Researcher: A proline flanked by glycines marks this site on the target, a YqgE/AlgH family protein from a Rhodocyclaceae bacterium.

The target sequence is MTTRRTALRALIALAGLPWLGTAGARPHGDPGTDGDTILLVASDKMGDPRFRETVLMVMRHGPGGPLGVILNRPTQYARGQLLPRSEELPGKGDPIFLGGPVSRRTVFYIGRFETEPPAVLTIAPGVFMGLDLKGLAQLLESGVRPTALRLFAGYAGWAPGQLERELRQESWHVLPMDAAALFTQEPTELYPRLKTRTQLIPA

The starting minibinder, 80 residues long, is DAILEALKAVLRVVLETNGVSKEKVEEVMSNAKKMNYQELKDYTMELIAKAEADKPHEKANQGLIFMLRLLVIILKKKLQ

Modelled complex:
Amino acid sequence: MTTRRTALRALIALAGLPWLGTAGARPHGDPGTDGDTILLVASDKMGDPRFRETVLMVMRHGPGGPLGVILNRPTQYARGQLLPRSEELPGKGDPIFLGGPVSRRTVFYIGRFETEPPAVLTIAPGVFMGLDLKGLAQLLESGVRPTALRLFAGYAGWAPGQLERELRQESWHVLPMDAAALFTQEPTELYPRLKTRTQLIPA
Amino acid sequence: DAILEALKAVLRVVLETNGVSKEKVEEVMSNAKKMNYQELKDYTMELIAKAEADKPHEKANQGLIFMLRLLVIILKKKLQ
Repeated sequence: MTTRRTALRALIALAGLPWLGTAGARPHGDPGTDGDTILLVASDKMGDPRFRETVLMVMRHGPGGPLGVILNRPTQYARGQLLPRSEELPGKGDPIFLGGPVSRRTVFYIGRFETEPPAVLTIAPGVFMGLDLKGLAQLLESGVRPTALRLFAGYAGWAPGQLERELRQESWHVLPMDAAALFTQEPTELYPRLKTRTQLIPA
Repeated sequence: DAILEALKAVLRVVLETNGVSKEKVEEVMSNAKKMNYQELKDYTMELIAKAEADKPHEKANQGLIFMLRLLVIILKKKLQ
């Protein structure tokens, strides 16, 4: 049985509903959101099975609404299959992660670099998101060595107003951006660990 | 400006990765050749609007729209 291919195809088939999200409101008081990028941790009220027990990085203020990247759903595919030189980096054999149900063939990277690469978005100090895997491969060939690198396939999106409705309905806990979450080495533990952190922060 | 040229190269990669025809890619890149940061941001937003308006292919264009939106965010940061 080709379970891996079947699972990947099932995820692609679910890609059709990213803009509707699930209903939810914040279970806590005013979130400590400091800028354009936050973490969302699915609450027990998350009704959409695609997002149960997920942690997302969410860029709140972009054209066309919020954009999210799931951080804790590795695939069976390895980073080295797309970037063979990345096997020389920390995290040899790092999986490609499913960033969300939308456009799962779209692959992008998040990496920690000492010097900002060209044409990237800064996510946190020293942490950048880039769209150009060929450009990244060329940087690796030139001797640039990010100290952390992760590839993501697909993303999550919200229709205008939808994220606010989900927060009001408590589908998500909100945490400040924590760059360490982007590079978790224990993806099955990220959700329970961050879920516990949300319970330690008073409403 | 090396960062601007890198952003134009990213635009080409975005189009090619998302299956835009070779003819359309070259048209876009020809239009973008002499653009500055502001012009490139405005043009990229125009491309997003065109892709969103292409309703029969809206689902097929989701990856293109996503990557173009990220490019706009990057361009906005460079203009600040």

How do they meet?

Modeller: Binder helix 4 lies across hydrophobic strand residues and neighbouring loops of the target, including that proline, P63. Helix 1 adds contacts alongside. Every structure and every verdict on binding here comes from computation, not measurement.

Researcher: What does K77Q, in helix 4, do?

Modeller: It is predicted to improve binding greatly. Lysine's salt bridge to target D36 goes, but glutamine keeps the contact with target L121 and adds packing and a backbone hydrogen bond at T122. Binder M45 also reaches target P63, while binder I73 leaves it. A neutral amide seems to suit this strand, and the candidate becomes the current lead.

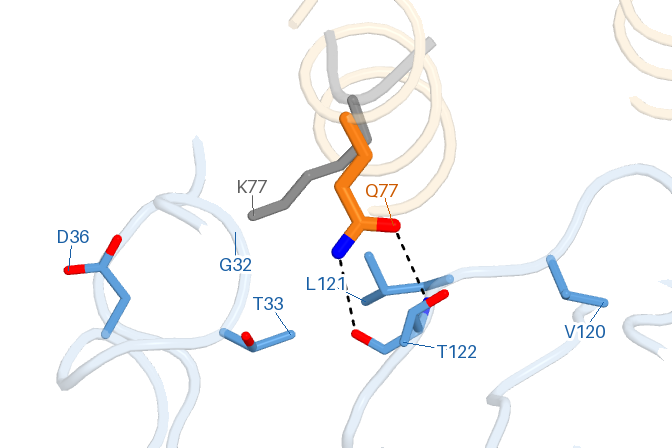
K77Q near target D36, L121 and T122, with the old side chain gray, the new one orange and target residues blue. The close-ups each come from a single predicted structure, whose polar contacts are dashed; the discussion ignores those that don't recur across predictions.

Researcher: And I48M, in helix 3?

Modeller: That mutation is predicted to impair binding. Methionine rests on target P63, which isoleucine only grazes, but binder M45 loses its contact there. Binder K59 also nears the like-charged target R105, which may add a cost.

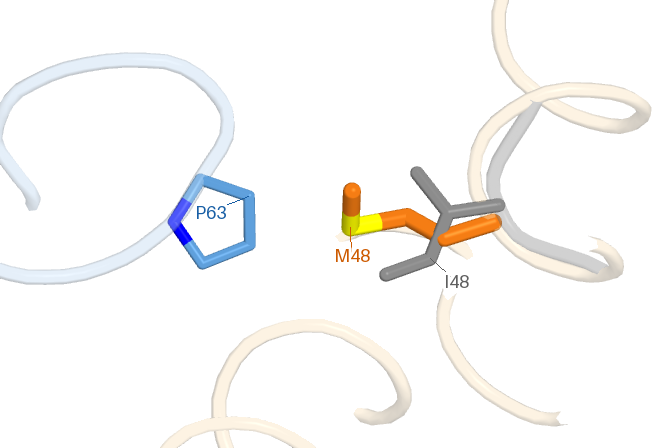
I48M beside target P63.

Researcher: What about M67Y, in helix 4?

Modeller: Predicted binding is impaired. Tyrosine keeps methionine's contacts with target T106 and L131 and adds a hydrogen bond to the V107 backbone, so the contacts leave the decline unexplained.

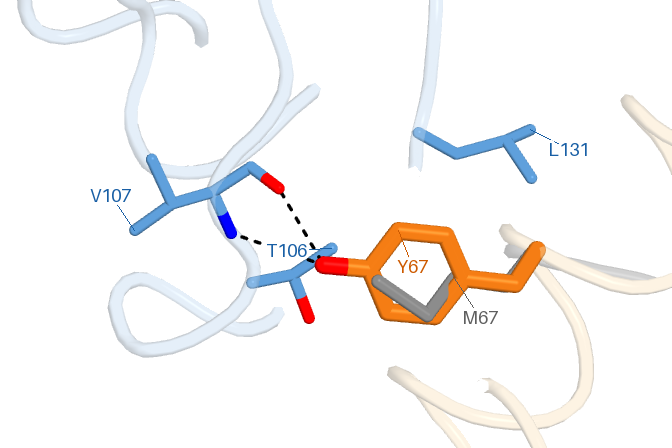
M67Y with target T106, V107 and L131.

Researcher: Next door, F66Y adds a hydroxyl. How does it fare?

Modeller: It is predicted to impair binding severely. Phenylalanine sits against target L67, T106, F108 and Y155; tyrosine loses T106 and F108 as the binder shifts. This largely nonpolar pocket probably accommodates a hydroxyl poorly.

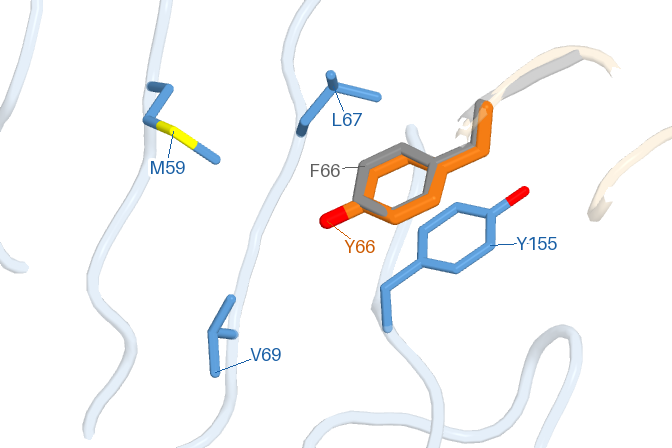
F66Y among target M59, L67, V69 and Y155.

Researcher: What happens with R69S, further along helix 4?

Modeller: Binding is predicted to stay about the same. Serine still touches target P63 but gives up arginine's hydrogen bond to its backbone and the contacts with target G64 and L67. Those apparently contribute little overall. The current lead retains R69.

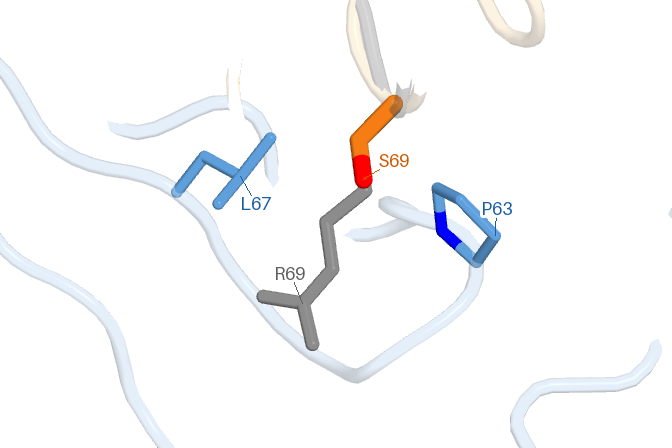
R69S near target P63 and L67.

Researcher: And I73V, a turn later?

Modeller: This candidate is predicted to impair binding. Isoleucine meets target H61, G62 and L121, whereas valine, in a shifted pose, meets P63 and L121. The shorter side chain may underfill the space between loop and strand.

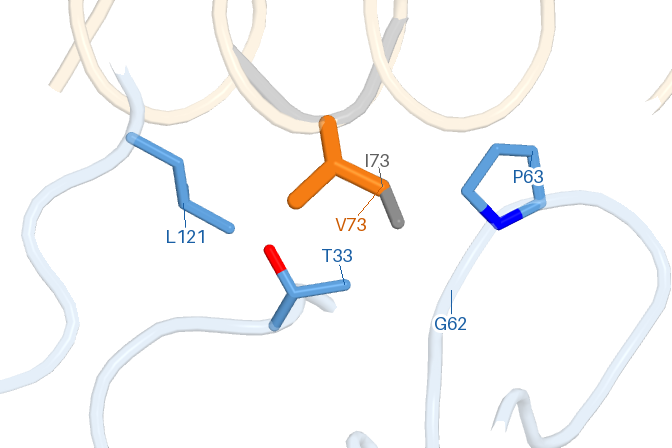
I73V with target G62, P63 and L121.

Researcher: Suppose K50E, in helix 3, comes together with I73M.

Modeller: The pair is predicted to improve binding, and both enter the current lead. Methionine keeps target G62 and L121 and exchanges H61 for M59 and P63. Neither residue at binder position 50 contacts the target consistently. A better fit by flexible methionine is plausible, though the mutations' effects cannot be separated.

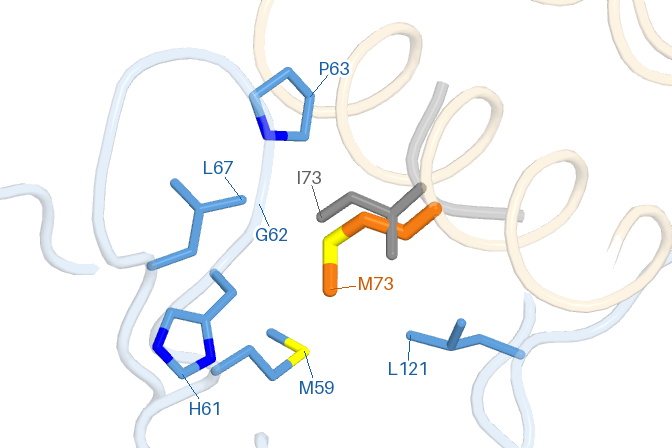
I73M among target M59, G62, P63 and L121.

Researcher: What does M67S do to that design?

Modeller: It leaves predicted binding essentially unchanged. Serine keeps target L131 but loses T106, and binder L70 slips off target M59. Given the tyrosine result too, bulk seems to earn little here. M67 stays.

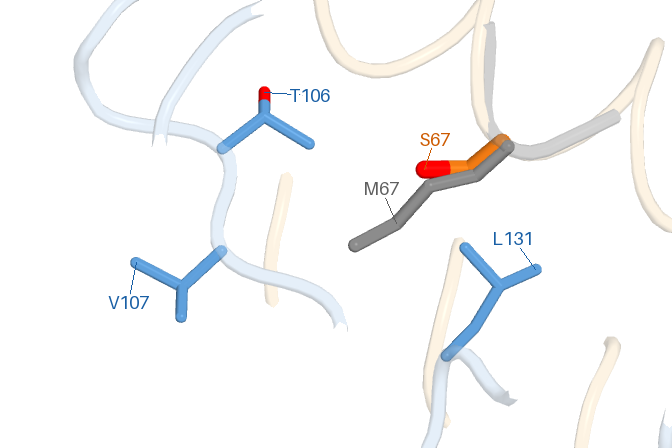
M67S beside target T106, V107 and L131.

Researcher: How about L7M, in helix 1?

Modeller: No real change in binding is predicted. Either hydrophobic side chain leans on target A119, and the current lead keeps leucine.

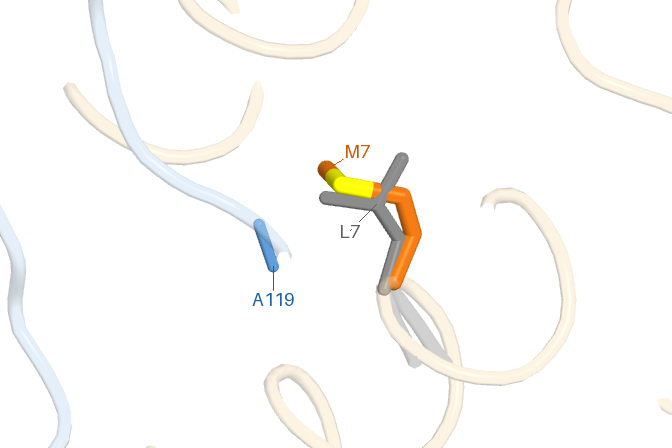
L7M next to target A119.

Researcher: And A6V in helix 1, combined with F66L?

Modeller: Together they are predicted to impair binding sharply. Binder position 6 only skims target P118 and A119 either way. Leucine loses phenylalanine's contact with target F108, the binder moves, and its V10 and L70 leave target A119 and M59, respectively. Losing the aromatic ring is the likelier cause, but A6V may contribute.

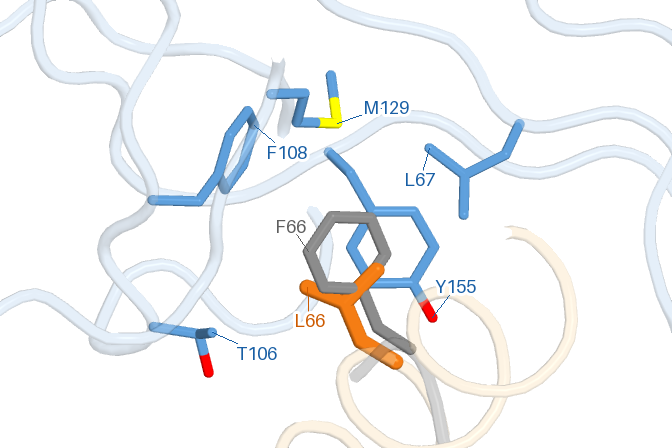
F66L among target L67, T106, F108 and Y155.

Researcher: What follows from I74F, in helix 4?

Modeller: A large impairment of binding is predicted. Phenylalanine keeps isoleucine's contacts with target A119, V120 and L121 and also reaches L131. The contacts alone don't explain this; perhaps the rigid ring fits the space badly.

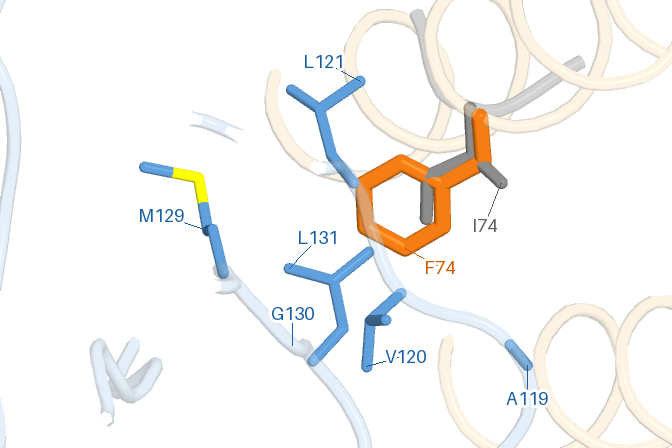
I74F with target A119, V120, L121 and L131.

Researcher: And M73W?

Modeller: Tryptophan is predicted to impair binding. It adds target H61 and L67 to methionine's contacts, but the pose changes, parting binder M45 from target P63 and binder L70 from target M59. Taken with valine, this suggests that an intermediate size fits best.

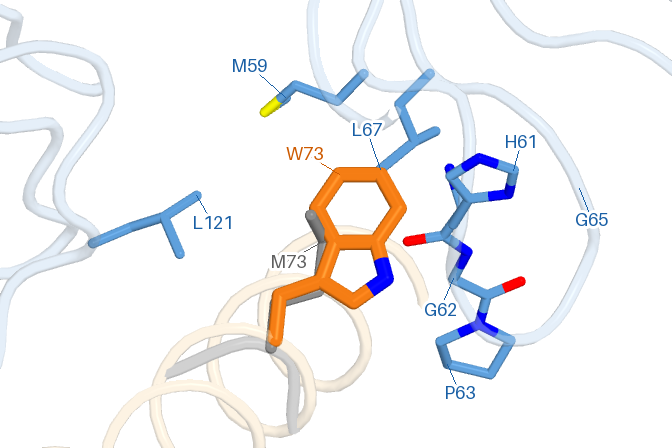
M73W among target M59, H61, P63, L67 and L121.

Researcher: What about E58M, early in helix 4?

Modeller: Predicted binding holds level. Neither side chain makes lasting contact with the target, which probably explains the indifference. The mutation is not kept.

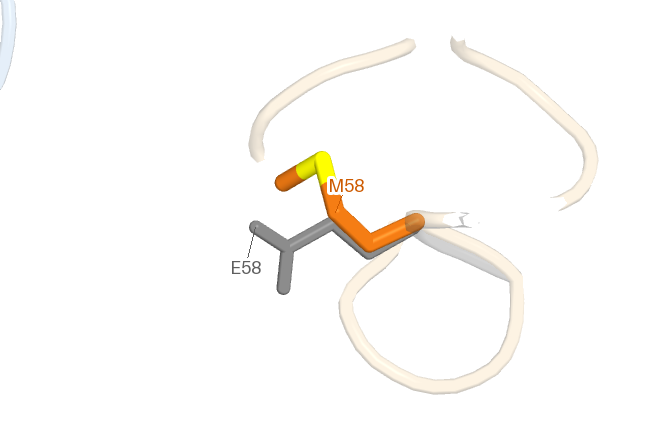
E58M, with no target residue near enough to draw.

Researcher: How do G63L and Q77L, both in helix 4, fare together?

Modeller: They are predicted to impair binding greatly. The candidate cannot be placed reliably, so its contacts are unknown. In the current lead, the binder's G63 backbone hydrogen-bonds to target S103, a close approach that leucine might obstruct. Leucine at 77 also lacks the amide that bonds to target T122. Either or both could be responsible.

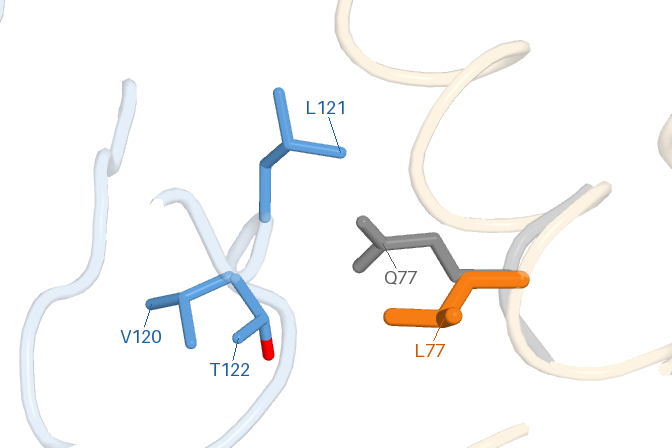
Q77L laid onto the earlier pose, near target V120, L121 and T122.

Researcher: And L70I, in the middle of that helix?

Modeller: This mutation is predicted to improve binding and joins the current lead. Isoleucine keeps target M129 and L131 and trades M59 for L121 as the binder resettles. Branching nearer the backbone may match this hydrophobic surface better.

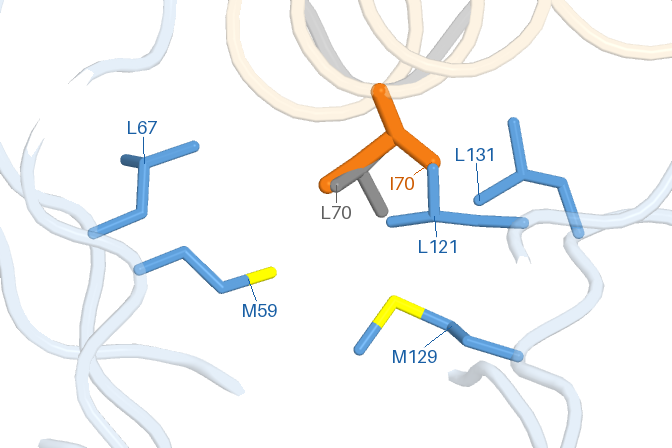
L70I among target M59, L121, M129 and L131.

Researcher: What does V13R do in helix 1?

Modeller: Binding is expected to remain much the same. Valine touches target D132; arginine, in an altered pose, forms a salt bridge with it but also lies against the positive target K134. Attraction and repulsion may cancel, and valine stays.

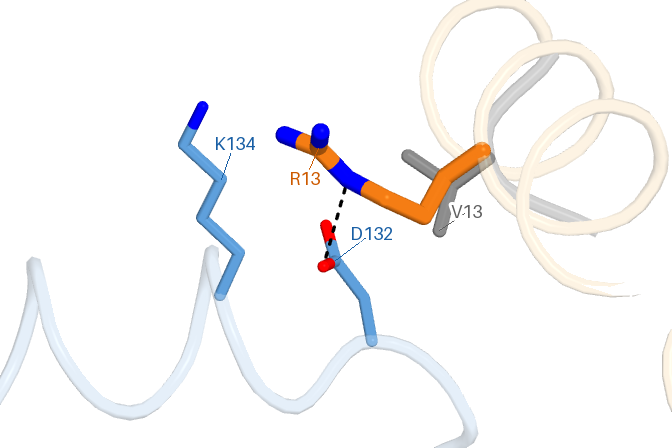
V13R beside target D132 and K134.

Researcher: And V13Y?

Modeller: Again, predicted binding hardly moves. Tyrosine adds contacts with target L131 and K134 and a hydrogen bond to the L133 backbone. However, the binder shifts and its V10 leaves target A119, possibly offsetting them. The current lead stands.

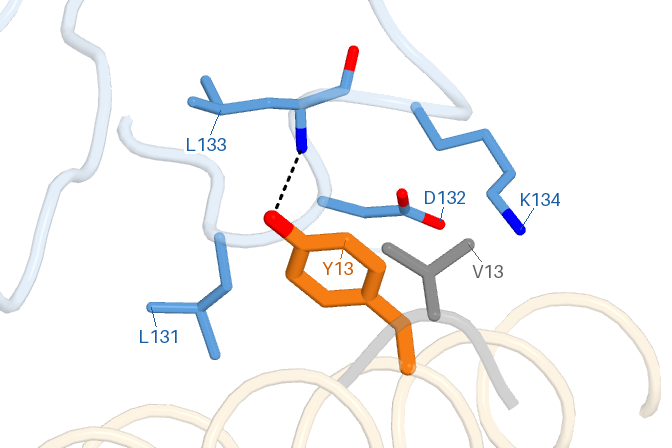
V13Y with target L131, D132, L133 and K134.

Researcher: What if V13R is paired with I74Y?

Modeller: The combination is predicted to impair binding. The pose shifts, arginine repeats its earlier contacts, and tyrosine meets target A119, V120 and L121 as isoleucine does. Because V13R alone is neutral, I74Y is the likely cause, consistent with a ring fitting poorly there.

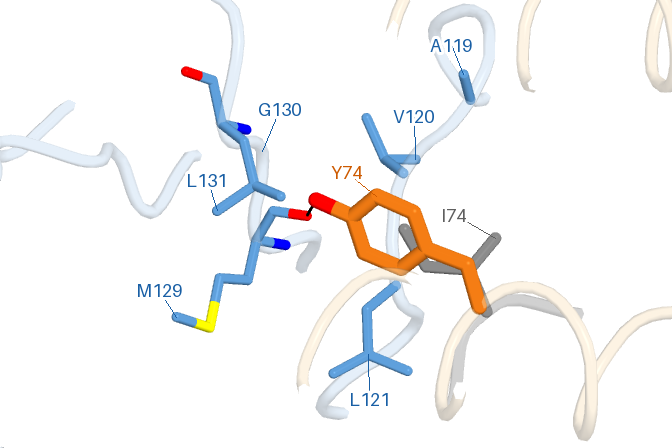
I74Y near target A119, V120 and L121.

Researcher: Which candidate ranks highest overall?

Modeller: The one carrying K50E, L70I, I73M and K77Q, which together are predicted to improve binding greatly over the start.

Its sequence is DAILEALKAVLRVVLETNGVSKEKVEEVMSNAKKMNYQELKDYTMELIAEAEADKPHEKANQGLIFMLRILVMILKQKLQ

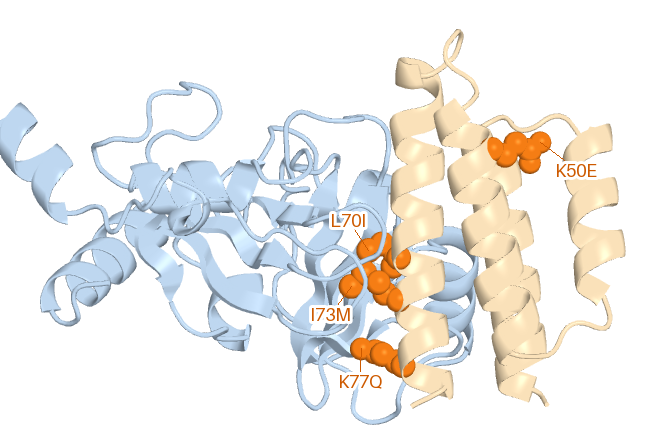
The final complex, with the target pale blue, the binder pale orange and side chains that differ from the start as orange spheres.

Researcher: So what does this target want from a binder?

Modeller: The predictions favor a closely fitted hydrophobic face on helix 4. That means phenylalanine at 66 against target F108 and Y155, isoleucine at 70 against target L121, M129 and L131, and isoleucine at 74 along target A119 to L121. At 73 they favor methionine beside the target's P63 loop, although it appears only alongside K50E. At 77, glutamine bonding to the target's T122 backbone is preferred to a salt-bridging lysine.

They disfavor tyrosine at binder positions 66 and 67, aromatic rings at 73 and 74, valine at 73 and methionine at 48. Leucine at 63, 66 or 77 is suspect, though each is seen only in a paired mutation. Binder positions 7, 13, 58 and 69 tolerate the substitutions tried. Extra contacts alone are a poor guide to predicted binding, and side chains that fit without displacing their neighbours appear the safer choice.